# Substitutions in a minibinder against an MmcQ/YjbR family protein

The target was an MmcQ/YjbR family DNA-binding protein from Bacteroidota.

Target sequence: MNLEELRQYCMSLPGVTEDVKWEDNLCFCVGGKIFTMAGLTDTGTLCFKVTPEQYSELIDSEHFISAPYLGRAKWVFMHDFNYISENELKEWIAKSYEIIKAKLTKRVLSQIERA

Starting binder sequence: MKLSLKEEKKVLEKYIAEHEAVAEKAIKEGKSNKEIEKIMKKAFKNKAKEIRKEFGEEAKKIIAKLKFIVHLMVDEIKENNQ

Every structure here was predicted, and every binding outcome was inferred from those predictions, with nothing measured.

## 1. F68→Q

Binder F68, on helix 3, lay against target M37, A38, G39, T45, L46, C47 and F77. With glutamine there, predicted binding improved, and the mutant became the incumbent, the design to beat. Q68 still touched target M37, G39 and F77, and added hydrogen bonds to target T45 and the M37 backbone. Its amide probably satisfied polar groups that a phenyl ring could only cover.

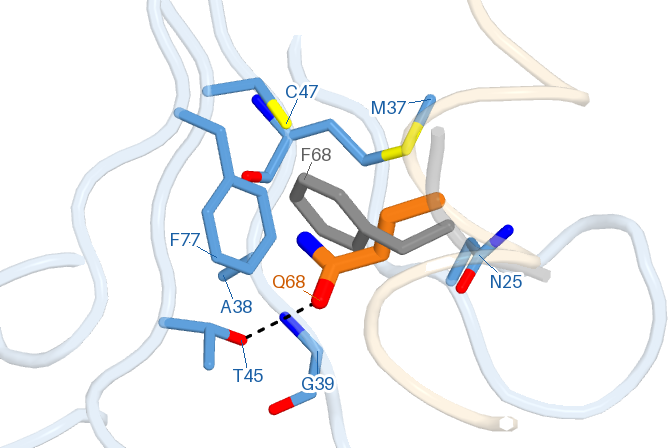
F68→Q, with the old side chain gray, the new one orange, and target residues including M37, T45 and F77 blue. Throughout, dashed lines are the polar contacts of just the one model drawn; the description keeps to bonds found in a majority of the models.

## 2. E8→L/S32→G/Q68→F

Binder E8, on helix 1, touched target H79, loop residue S32 had no lasting contact, and Q68 held its two hydrogen bonds. Predicted binding was essentially unchanged, so the incumbent stayed. L8 still touched target H79, G32 remained uninvolved, and F68 regained its original contacts. Since phenylalanine alone had ranked below glutamine, the other substitutions may have offset its return.

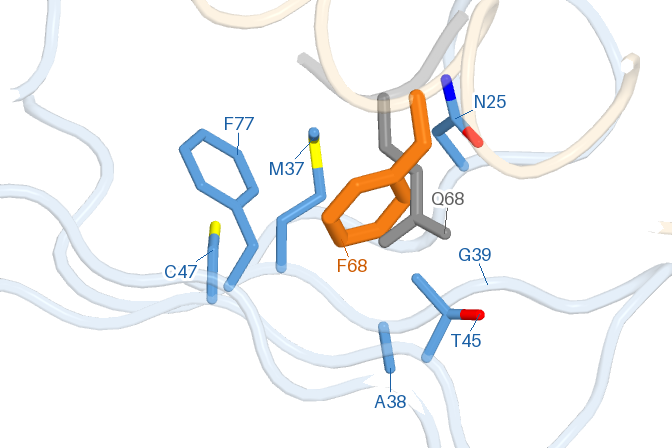
Q68→F among target M37, T45, C47 and F77.

## 3. K61→E/I69→F/V74→E

On binder helix 3, K61 touched target D42, I69 target F77, and V74 target W22. The mutant ranked far worse. F69 reached additional target residues, I65, S66 and L70, but E61 put a negative charge beside target D42, and binder positions 41, 67 and 74 stopped packing against target W22. Both charge repulsion and uncovering the tryptophan were plausible costs.

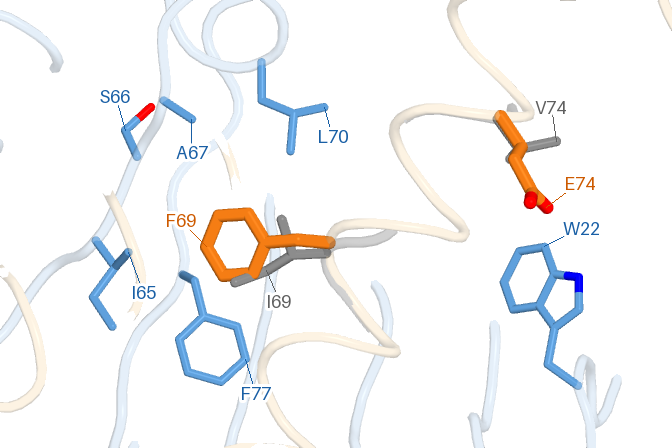
I69→F/V74→E with target W22, I65, L70 and F77.

## 4. I69→V/V74→I/I77→H/E79→D

Binder I69, V74 and I77 rested on target F77, W22 and Y69, respectively, while E79 formed a salt bridge with target K33. Predicted affinity decreased. All four replacements kept those partners, and V69 added target L70. Binder K67 lost a salt bridge to target E23, but the contacts offered no clear explanation.

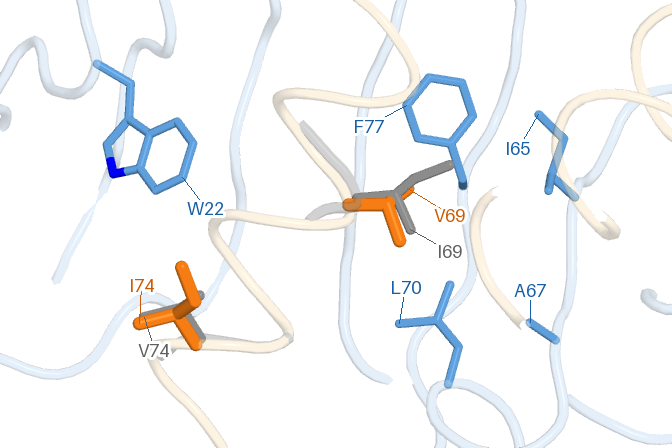
I69→V/V74→I near target W22, L70 and F77.

## 5. Q68→Y

Binder Q68 hydrogen-bonded to target T45 and the M37 backbone. Tyrosine reduced predicted binding. Y68 touched more of the target's strands and bonded to the backbones of target M37 and C47, but lost the T45 hydrogen bond. Binder K65 also lost contact with target T45 and F77. The larger ring may have disturbed its neighbors, outweighing the added contact.

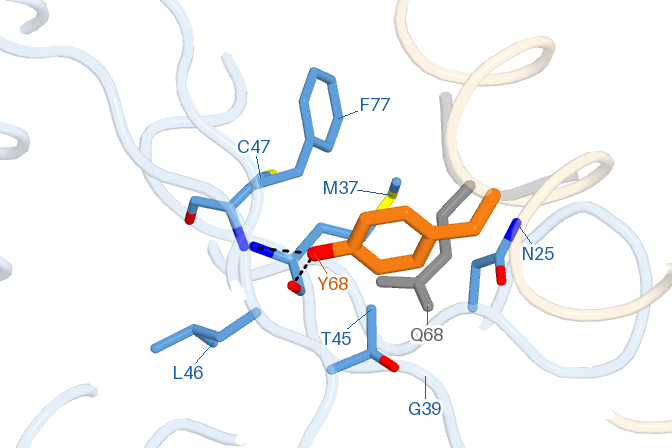
Q68→Y beside target M37, T45, C47 and F77.

## 6. E24→Q/K65→E/H71→M

Binder E24 had no stable partner. K65 formed a salt bridge with target D42 and a hydrogen bond with target H79, while H71 touched target K21, W22 and M37 and bonded to N25. This combination ranked worse. Q24 stayed unengaged, E65 lost both polar interactions, and M71 kept the packing without the hydrogen bond. Those missing polar pairings probably contributed.

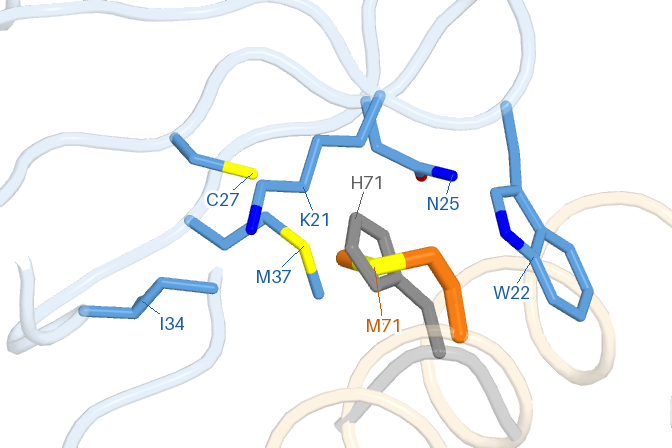
H71→M with target K21, W22, N25 and M37.

## 7. L12→E

Binder L12, on helix 1, leaned against target I65. Glutamate was expected to hurt binding. E12 only grazed target I65 and H79, and binder E76 lost its salt bridge to target K49. A carboxylate, which prefers water, was probably a poor partner for the nonpolar isoleucine.

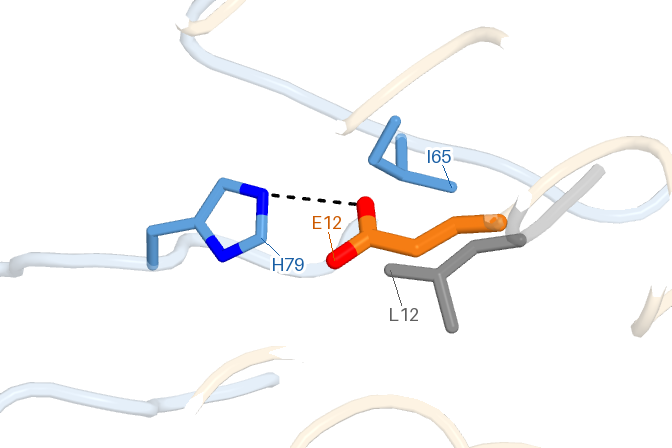
L12→E near target I65 and H79.

## 8. D75→E

Binder D75, on helix 3, contacted target I34. Lengthening the acid left predicted binding about the same, and the substitution was not kept. E75 also touched target I34, apparently gaining nothing from its reach. The salt bridge from binder E76 to target K49 disappeared again, suggesting that it mattered little.

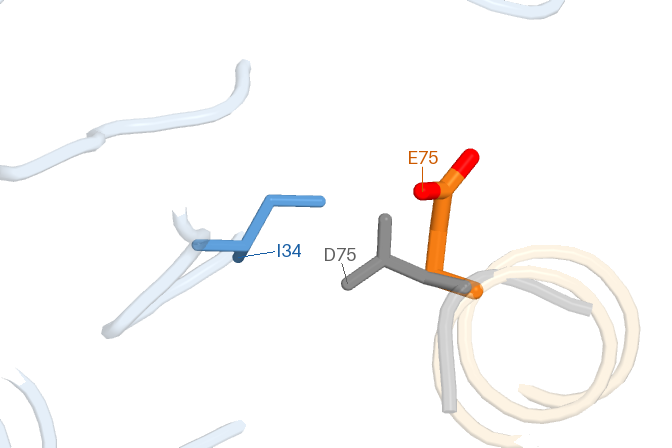
D75→E beside target I34.

## 9. L12→Y/E20→D/K61→Y/V70→W

Binder L12, E20, K61 and V70 touched target I65, Y69, D42 and W22, respectively. Predicted affinity decreased sharply. Y12, D20 and Y61 retained their partners, but W70 had no consistent target contact, and binder K41 also left target W22. Tryptophan may have been too bulky for the valine's place, although its effect was not isolated.

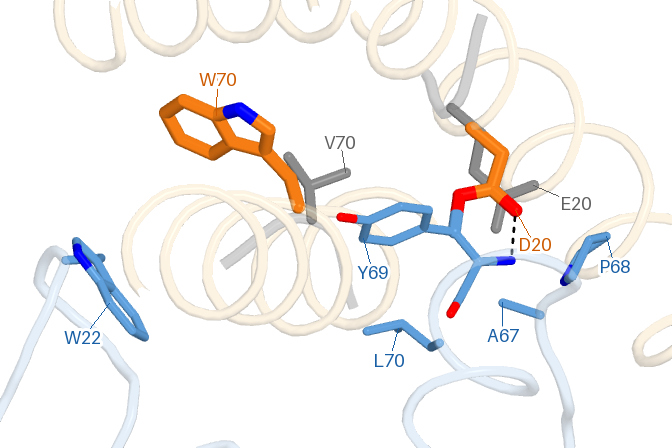
E20→D/V70→W with target W22, P68 and Y69.

## 10. K65→R/H71→N/D75→S/E76→L

Along binder helix 3, K65 paired with target D42, H71 bonded to target N25, D75 touched target I34, and E76 engaged target K49, A73 and W75. Predicted binding improved, and all four substitutions joined Q68 in the incumbent.

R65 preserved the salt bridge. N71 kept its bond to target N25 and added one to the target K21 backbone, S75 made only glancing contacts, and L76 lay against target W75. Binder Q68 also gained contact with target N25 and C47. A compact amide near exposed backbone and a leucine against an aromatic ring could both have helped.

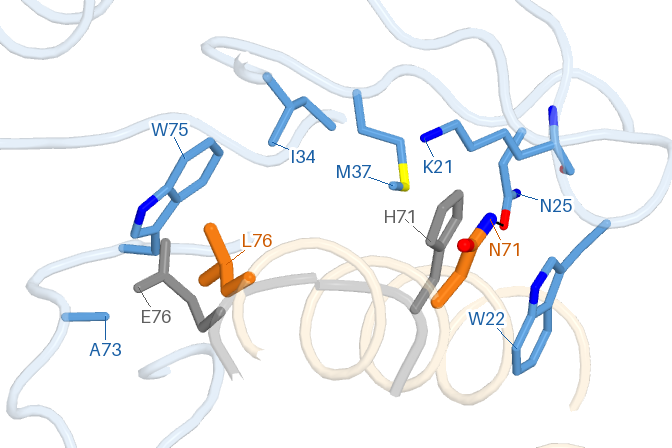
H71→N/E76→L with target K21, W22, N25 and W75.

## 11. E8→L/F44→I/K78→E

In the new incumbent, binder E8 and K78 lacked persistent target contacts, while F44, on helix 2, touched target W22. The mutant ranked better and became the incumbent. L8 settled against target H79, I44 stayed on target W22, and E78 brushed target K21. Binder L5, E13 and I16 gained contacts too, suggesting a better seated helix 1. A benefit from L8 would also fit mutant 2, but it was never tested alone.

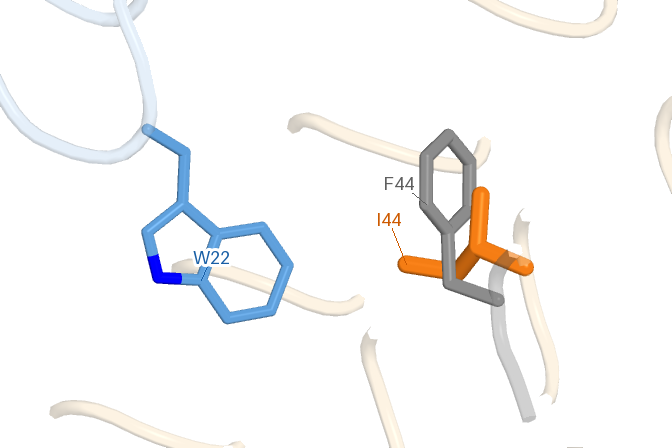
F44→I beside target W22.

## 12. R65→N

Binder R65 formed a salt bridge with target D42 and contacted target T45, F77 and H79. Predicted affinity was roughly unchanged, so arginine stayed. N65 hydrogen-bonded to target D42 and still touched F77, while binder K61 took up a salt bridge to that aspartate, perhaps compensating for the lost charge.

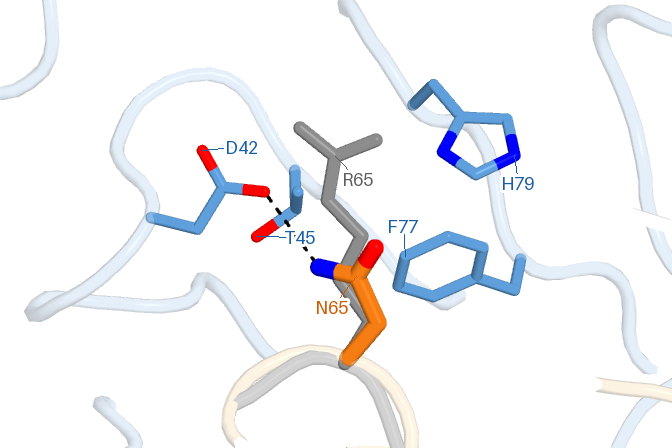
R65→N among target D42, T45, F77 and H79.

## 13. E20→Q

Binder E20, on helix 1, lay along target A67, P68 and Y69 and bonded to the backbones of target Y69 and L70. The mutant ranked about level with the incumbent and was not adopted. Q20 kept contact with target P68 and the Y69 backbone bond, suggesting that a neutral hydrogen-bonding group sufficed.

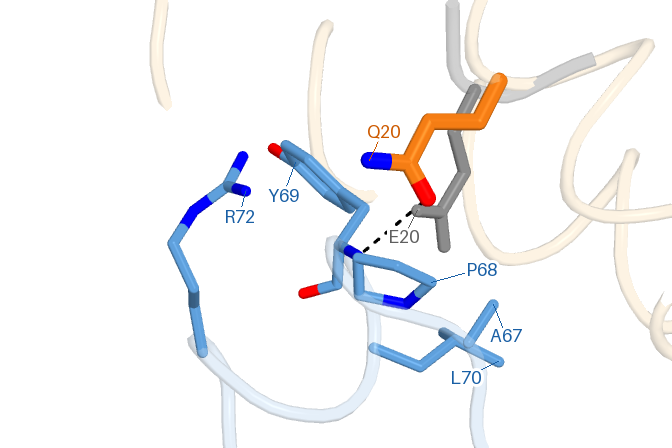
E20→Q near target A67, P68, Y69 and L70.

## 14. M73→F

Binder M73, on helix 3, rested on target Y69. Phenylalanine made no clear difference to predicted binding, and methionine was retained. F73 met the same tyrosine with no other contact changes, so either hydrophobic side chain seemed adequate.

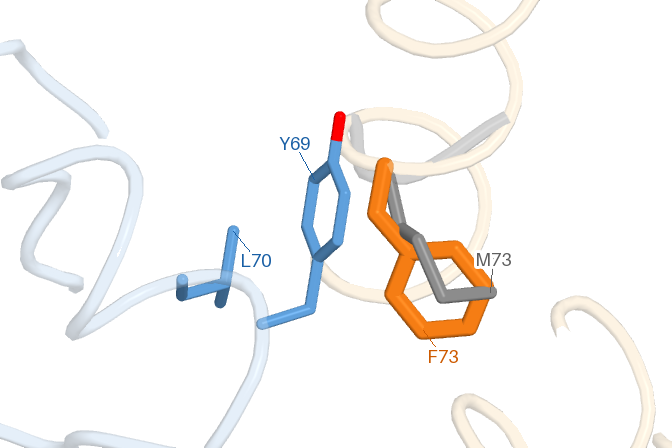
M73→F beside target Y69 and L70.

## 15. E24→R/K61→E/V74→A/E79→L

Binder E24 now formed a salt bridge with target R72. K61 skimmed target D42, V74 touched target W22, and E79 contacted target K33 and bonded to the I34 backbone. Predicted binding was reduced. R24 and E61 each faced a like charge, A74 offered the tryptophan less surface, and L79 lost the backbone bond. Any of these could have contributed.

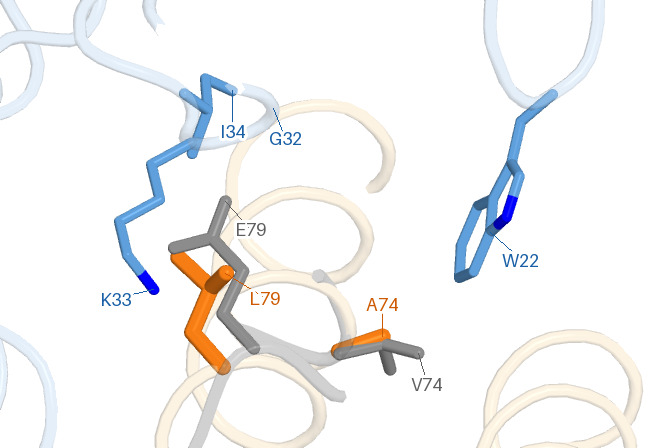
V74→A/E79→L with target W22, K33 and I34.

## 16. S75→W

Binder S75 hydrogen-bonded to target K21 in the incumbent. With tryptophan, the design ranked worse. W75 touched target W22, K33 and I34, but the serine's bond was gone, and binder E37 and K41 lost their hold on target W22. The large ring probably disrupted the arrangement around that target tryptophan.

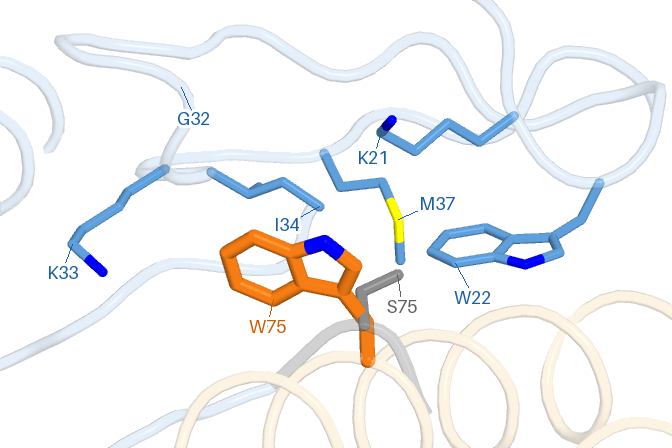
S75→W among target K21, W22, K33 and I34.

## 17. L5→A/A64→G/Q68→K/E79→Q

Binder L5 touched target E62, H63 and H79, and A64 grazed target D42. Q68 bonded to target M37 and T45, while E79 engaged target K33 and I34. Predicted binding was greatly reduced. A5 kept only target E62, G64 lost contact, and Q79 preserved its predecessor's interactions. K68 gave up both hydrogen bonds and formed a salt bridge with target D24, which binder K67 lost. That rearrangement was a likely cost, though lost packing and glycine's weak preference for helices may have added to it.

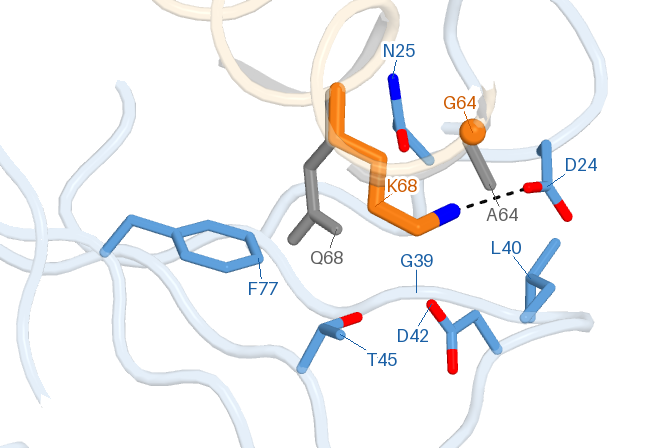
A64→G/Q68→K near target D24, D42, T45 and F77.

## The resulting design and what the target favored

Mutant 11 was the best overall. It carried E8→L/F44→I/K65→R/F68→Q/H71→N/D75→S/E76→L/K78→E, ranked far better than the start, and had a confidently predicted interface.

Final binder sequence: MKLSLKELKKVLEKYIAEHEAVAEKAIKEGKSNKEIEKIMKKAIKNKAKEIRKEFGEEAKKIIARLKQIVNLMVSLIEENNQ

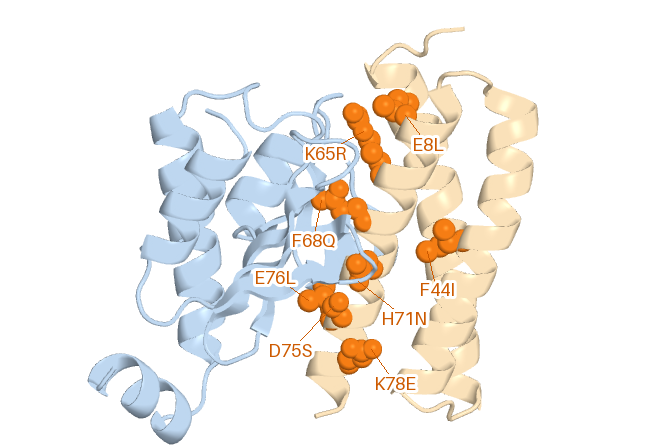
The final complex, with the target pale blue, the binder pale orange, and side chains differing from the start as orange spheres.

At the center of the interface, the predictions favored amides on binder helix 3. Q68, bonding to target T45 and the M37 backbone, had the clearest support, outranking both phenylalanine and tyrosine in single substitutions. N71 served target N25 and the K21 backbone similarly, though it arrived in a group.

Around that center, they favored hydrophobic contact: binder I44, V70 and V74 around target W22, binder L72 and L76 against target W75, and binder L5, L8 and L12 along target H63, H79 and I65. Polar partners completed the best design, with binder R65 at target D42, K67 at target D24, E24 at target R72, and a small S75 at target K21. Binder position 65 also tolerated asparagine, position 20 glutamine, and position 73 phenylalanine.

The predictions disfavored an acid at binder position 12, aromatic rings at 68 and tryptophan at 75. Less directly, the combined mutants argued against lysine at binder position 68, like charges beside target D42 or R72, and substitutions that stripped away the packing around target W22.